The target is EEF1A lysine methyltransferase 1 from Danio rerio.

Target sequence: MSQFWYSEETASRLAEELLQQAGEHGRIACLSAPSVYQKLKQLESVRSDGVSAVLLEFDRRFAAYGDEFVFYDYNNPLCLPEDLLPQSFDIVIADPPYLSEECLSKVTLTVKHLTKGKILLCTGAIMEEHAGKLLDLKMCSFLPRHNHNLANEFRCYVNYESRLLS

Starting minibinder: MDPNSPAGRRHLRHLAKMYRQILIDFVFNVGDATDYYQDKLAQPRASGEATPEDFAQAAADHQAELNDLIRKFADFLKELKKKLAQ

In silico complex, binder last:
């Protein structure tokens, strides 16, 4: 199955949100969201805030990014390198690869392990009830767009107050 | 800036990192576009519903996306070249 990447405008908006929420010297985990990781690194060239990002992905070709890449299989959600300490990320963005309760439940374990508290979930609109039940997230008014039109409508969900996504 | 100074070497390492990032991003974006158009046609072709016009349209759409990716990559390289010229 091919990956679907966010539009330039969406990747930019999500990257700016993550930078704002992470703050100076913050750490961001990008769980299955490579287009957002790309934008964060692109913005790094003009920033001086000391923010770092880790990309967690199943496709091992992303190891080309070097030490910021972590292999991640949602079927083994807590099988992570020991240097990814629990609750060490100021914010986690997650884009689960499947629109199912099973996938979201497993991704939830990873997200709760990694985050200090803030969560940005990007998934289908049909997942709203599960996002609320599993992660106590609320839907944002911002409508994410992908490079190619998808059959399923996507939404952003957060557990904090967001100006950029509201 | 003196390229052999500590500040000059940091600047050159920064530009090299930017180039590496731009190249890796381009390769993945090309791969994503390729995977998308291959998948778009795989299911209709297996069922026999895809027409020659469907394949031609997918090829045109794929090429247009590749042209856009190449243009963006070239634009980034031009900006990098300006910064390298000091």
């Amino acid at each position: 199955m091919s990956q679907f990447w966010y539009s330039e405008e969406t990747a930019s908006r999500l990257a700016e949100e993550l930078l704002q929420q992470a703050g100076e010297h913050g750490r961001i985990a990008c769980l299955s969201a490579p287009s957002v990781y790309q934008k964060l690194k692109q913005l790094e060239s003009v920033r001086s805030d000391g923010v770092s990002a880790v990309l967690l992905e199943f496709d091992r070709r992303f190891a080309a990014y070097g030490d910021e890449f972590v292999f991640y299989d949602y079927n083994n959600p807590l099988c992570l390198p020991e240097d990814l300490l629990p609750q060490s990320f100021d914010i986690v963005i997650a884009d689960p690869p499947y629109l199912s309760e099973e996938c979201l439940s497993k991704v939830t374990l990873t997200v709760k392990h990694l985050t200090k508290g803030k969560i940005l979930l990007c998934t289908g609109a049909i997942m709203e009830e599960h996002a609320g039940k599993l992660l106590d997230l609320k839907m944002c008014s911002f409508l994410p767009r992908h490079n190619h039109n998808l059959a399923n409508e996507f939404r952003c969900y957060v557990n904090y107050e967001s100006r950029l996504l509201s | 800036m003196d390229p052999n100074s500590p500040a000059g070497r940091r600047h050159l390492r920064h530009l090299a990192k930017m180039y590496r990032q731009i190249l890796i991003d381009f390769v993945f974006n090309v791969g994503d576009a390729t995977d998308y158009y291959q998948d778009k046609l795989a299911q209709p072709r297996a069922s026999g519903e895809a027409t020659p016009e469907d394949f031609a349209q997918a090829a045109a759409d794929h090429q247009a996306e590749l042209n856009d990716l190449i243009r963006k990559f070239a634009d980034f390289l031009k900006e990098l070249k300006k910064k390298l010229a000091q």

All structures and outcomes here come from computational prediction; none is measured in the laboratory.

## Round 1: positions 21, 25, 32 and 39

With Q21I, D25R, D32A and D39E, predicted binding is far weaker. In the starting binder's first helix, Q21 rests against target K41 and Y65, while D25, D32 and D39 hydrogen-bond to target Y65, W5 and S2, respectively. The variant cannot be placed reliably, and no single edit can be blamed. The start remains the parent sequence.

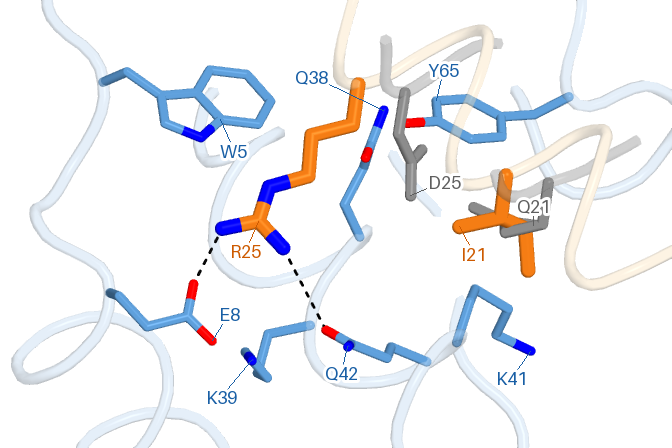
D25R and Q21I near target Q38, K41 and Y65, with old side chains gray, new ones orange and target residues blue. Throughout, dashed lines are the polar contacts of just the one model drawn; the description keeps to bonds found in a majority of the models.

## Round 2: positions 28 and 32

F28L and D32I make predicted binding much stronger, and both enter the parent sequence. L28 keeps the phenylalanine's contacts with target R61, F62 and Y65 but gives up W5. I32 trades a hydrogen bond to target W5 for packing across S2, W5 and F62. Nearby, binder N29 gains a hydrogen bond to target Q38, and binder D35 a salt bridge to target R61. Two aliphatic side chains may fit this aromatic patch better, though their contributions cannot be separated.

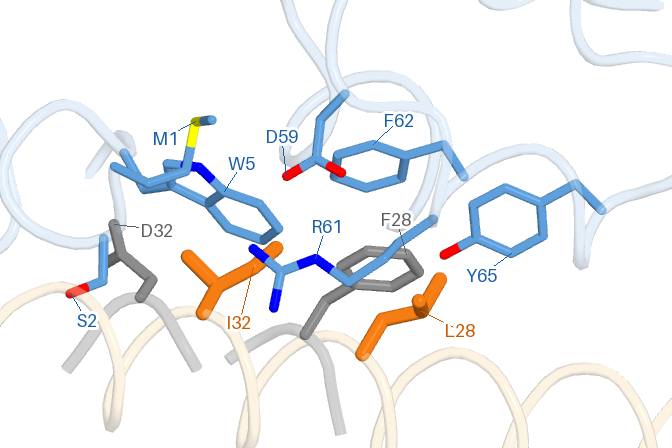
F28L and D32I beside target W5, R61, F62 and Y65.

## Round 3: positions 21, 25, 32 and 40

Q21I, D25A, I32A and K40R give much weaker predicted binding, with no dependable placement. Binder K40 has no stable contact to lose. The alanines are likelier causes, removing D25's hydrogen bond to target Y65 and the bulk that I32 sets against target W5 and F62.

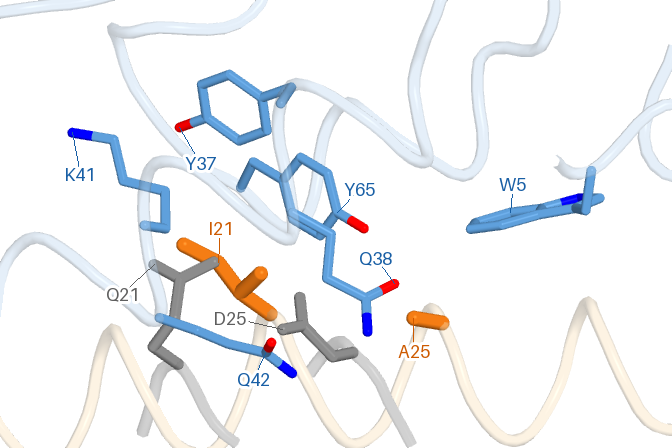
Q21I and D25A with target Q38, K41 and Y65.

## Round 4: positions 14 and 39

After H14R and D39E, predicted binding is essentially unchanged. R14 hydrogen-bonds to the backbone of target S45, which the histidine only grazes, and E39 finds a new hydrogen bond to target Q3. Lost packing against target Y65 and W5 may offset these gains. Neither edit is kept.

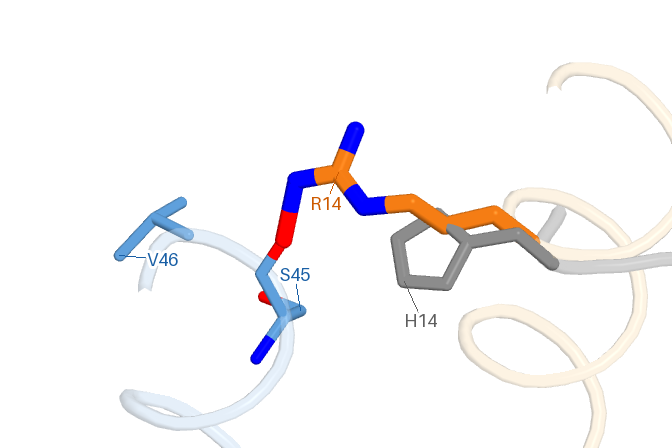
H14R next to target S45 and V46.

## Round 5: positions 25, 28, 32 and 65

Predicted binding is far weaker with D25L, L28M, I32Y and E65S. The parent's D25 and E65 hydrogen-bond to target Y65 and H148, respectively, and its L28 and I32 cover the aromatic patch. All change at once and the modelled arrangement is uncertain, so the cause stays unresolved.

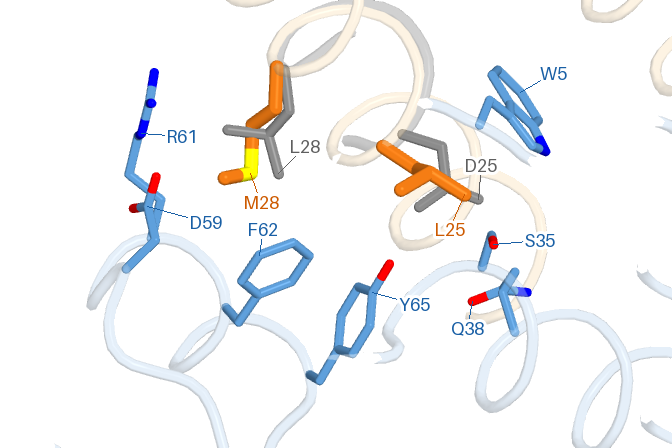
D25L and L28M near target Q38, F62 and Y65, with the old binder laid onto the new pose.

## Round 6: positions 21, 31, 39 and 44

Q21I, G31F, D39E and P44M yield slightly stronger predicted binding, and all four are carried forward. I21 retains contact with target K41 but here loses Y65. F31 lies against target R61, which glycine hardly reaches, and E39 meets target M1. Binder position 44 has no lasting contact before or after. An aromatic ring against arginine is a plausible source of the gain, but is not tested alone.

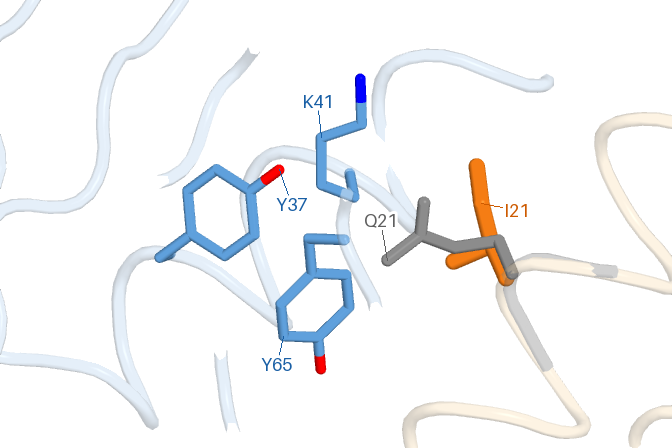
Q21I among target Y37, K41 and Y65.

## Round 7: position 36

Y36N alone leaves predicted binding far weaker. The tyrosine, on the first helix, leans against H148 in a target loop. Asparagine instead hydrogen-bonds to target S2 and the Q3 backbone, while binder F31 loses target R61. The new polar contacts apparently cannot replace the packing of a large ring.

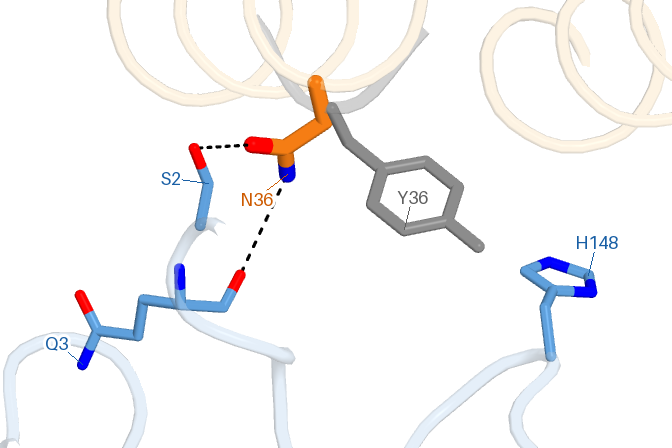
Y36N with target S2, Q3 and H148.

## Round 8: positions 24 and 36

Pairing I24F with Y36N makes predicted binding much weaker. The parent's I24 sits against target A64 and Y65, and its Y36 against target H148; the variant has no trustworthy placement. Since Y36N is damaging by itself, this says little about phenylalanine at 24.

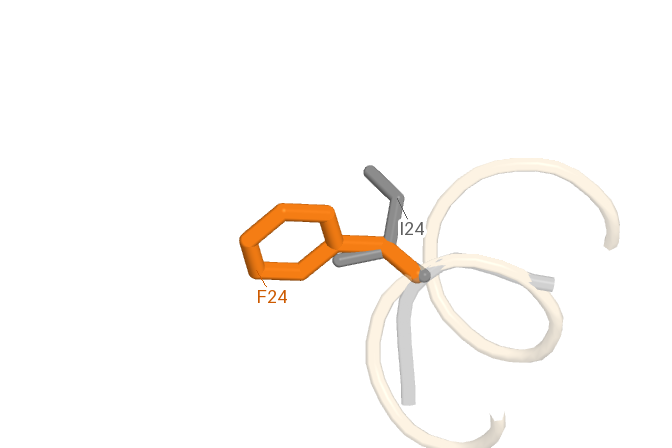
I24F with the old binder laid onto the new pose and no target residue close enough to draw.

## Round 9: positions 29, 31, 32 and 36

With N29V, F31E, I32L and Y36T, predicted binding is much weaker and the binder's position is uncertain. Valine cannot reproduce N29's hydrogen bond to target Q38, and the rings facing target R61 and H148 both disappear. Any of these losses could mask the effect of the conservative I32L.

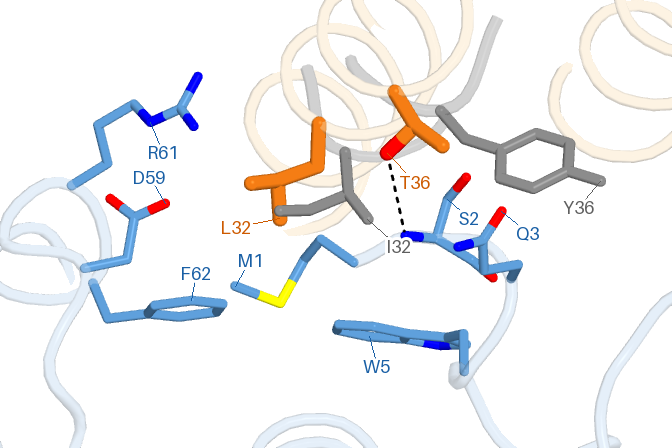
I32L and Y36T near target S2, W5 and F62.

## Round 10: positions 14 and 25

H14R and D25A produce far weaker predicted binding. In this parent, H14 hydrogen-bonds to the backbone of target S45, whereas R14 finds no steady partner. A25 only brushes target Q38 and Y65, losing the hydrogen bond to the tyrosine. D25A seems the likelier cause, since H14R is tolerated in round 4, albeit in a different background.

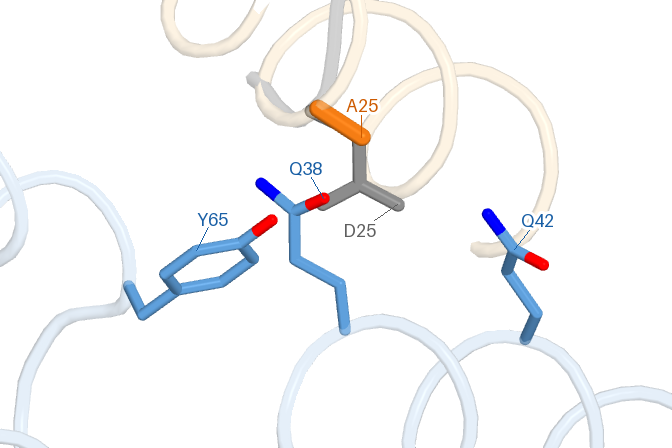
D25A facing target Q38, Q42 and Y65.

## Round 11: positions 25, 29, 32 and 76

Predicted binding is weaker after D25W, N29E, I32H and F76H. W25 still touches target Q38 but has no hydrogen bond to Y65. E29 moves its hydrogen bond from target Q38 to W5, H32 leaves target F62 while gaining M1 and S2, and H76 scarcely reaches target Q42. The new contacts around the target's N-terminus seem not to repay those lost on its helices.

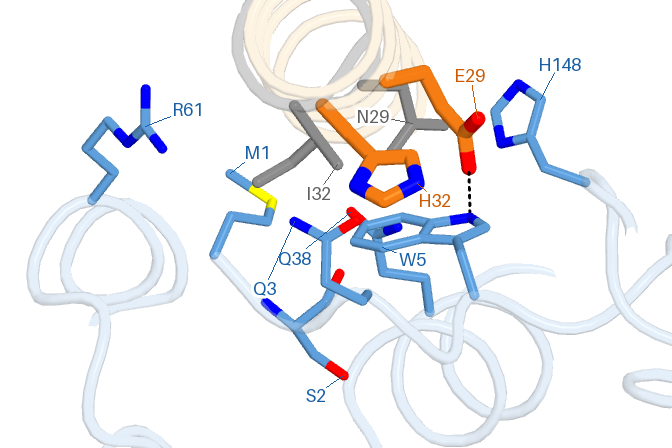
I32H and N29E with target M1, S2, W5 and Q38.

## Round 12: positions 36 and 39

Y36S with E39L makes predicted binding far weaker. The old side chains contact target H148 and M1, respectively, and neither replacement holds a contact. The binder shifts, its F31 leaving target R61 and its I32 leaving target W5, which suggests that this end of the helix helps seat the rest.

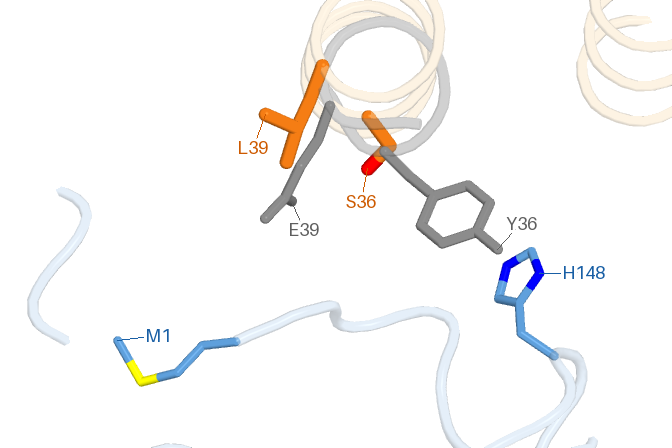
Y36S and E39L with target M1 and H148.

## Round 13: positions 17, 21, 43 and 72

Under K17H, I21E, Q43L and K72L, predicted binding is much weaker. Of the four parent residues, only I21 makes substantial contact, with target K41; K72 just skims target E8. Glutamate at 21 might be repelled by the binder's nearby D25, but without a reliable modelled complex, the contacts cannot explain the result.

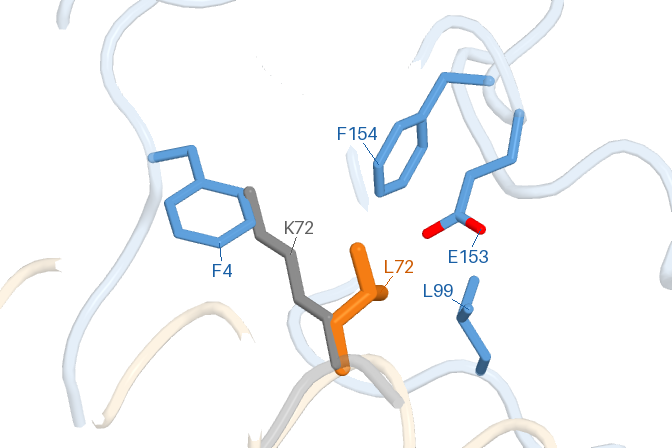
K72L near target F4, L99, E153 and F154, with the old binder laid onto the new pose.

## Round 14: position 76

F76S gives slightly stronger predicted binding and joins the parent sequence. The phenylalanine, on the second helix, touches target Q42, while serine makes no persistent contact. That loss does not by itself explain the improvement.

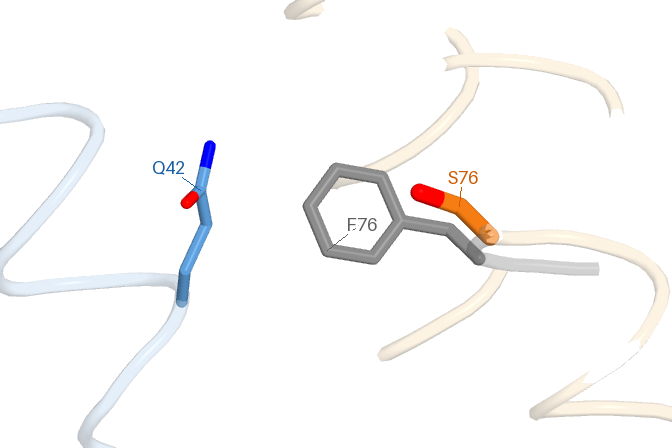
F76S beside target Q42.

## Round 15: position 36

With Y36S alone, predicted binding is far weaker. In this parent, Y36 nestles among target S2, Q3 and H148, whereas serine reaches only target M1. Binder F31 again loses target R61, and binder I21 loses target Y65. As with asparagine, a small polar residue seems unable to brace the helix.

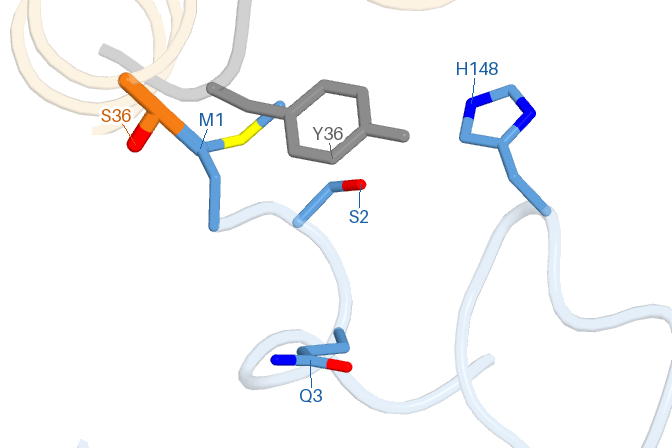
Y36S among target M1, S2, Q3 and H148.

## Round 16: positions 17 and 25

K17V and D25A leave predicted binding much weaker, with no reliable placement. K17 makes only glancing contact with target E44, but D25 hydrogen-bonds to both target Q42 and Y65. As in round 10, losing the aspartate is the more probable cause.

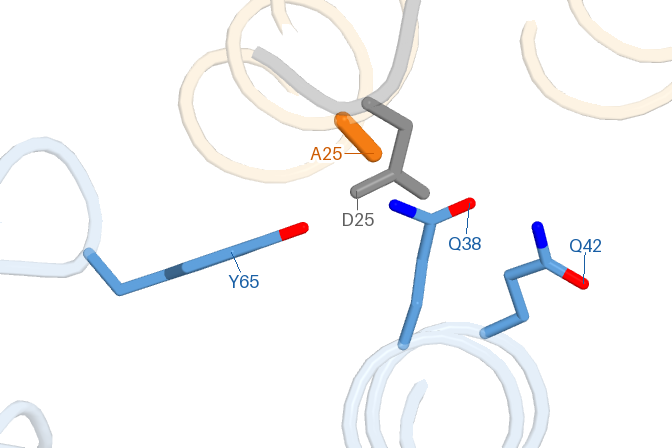
D25A near target Q38, Q42 and Y65.

## Round 17: position 25

D25Y on its own makes predicted binding far weaker. Tyrosine keeps contact with target Q38 but forms neither hydrogen bond to Q42 or Y65. Binder N29 also loses its bond to target Q38, and binder I32 leaves target F62. The site appears to need a compact hydrogen-bond acceptor, for which bulk is no substitute.

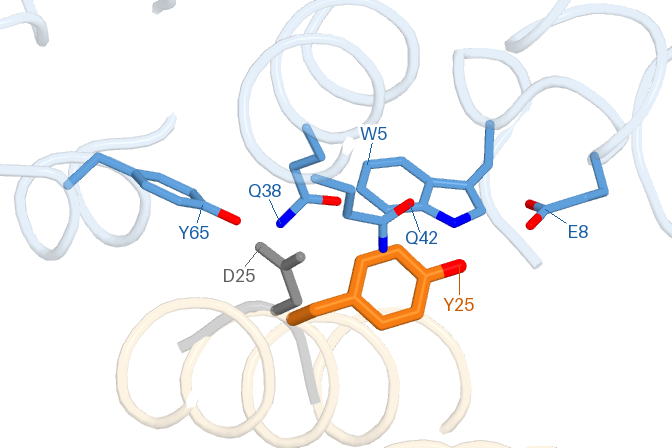
D25Y with target W5, Q38, Q42 and Y65.

## The resulting design

The best design is the round 14 variant, carrying Q21I, F28L, G31F, D32I, D39E, P44M and F76S. Its interface is modelled with confidence, and its predicted binding is far stronger than that of the start.

Final sequence: MDPNSPAGRRHLRHLAKMYRIILIDFVLNVFIATDYYQEKLAQMRASGEATPEDFAQAAADHQAELNDLIRKFADSLKELKKKLAQ

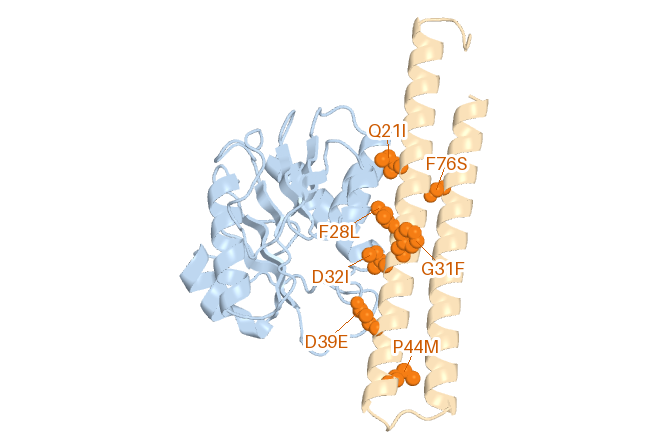
The final complex, with the target pale blue, the binder pale orange and side chains that differ from the start as orange spheres.

## What the predictions favor

The predictions favor a binder that works mainly through its first helix. Single edits give the clearest support to aspartate at 25, hydrogen-bonding to target Q42 and Y65, and tyrosine at 36, set between target H148 and the N-terminal loop. Leucine at 28 and isoleucine at 32 together bring the largest gain, covering target W5, F62 and Y65 with aliphatic side chains.

Binder I21 and F31 have more modest support, as part of a group of edits, and serine at 76 is slightly preferred to phenylalanine. Binder I24, N29, D35 and E65 add modelled contacts but are not tested individually.

The predictions argue against small polar residues at 36 and against replacing D25: every variant with alanine, leucine, arginine, tryptophan or tyrosine there fares worse, though only tyrosine is tested alone. They also discourage trading these central contacts for extra hydrogen bonds to the target's N-terminus.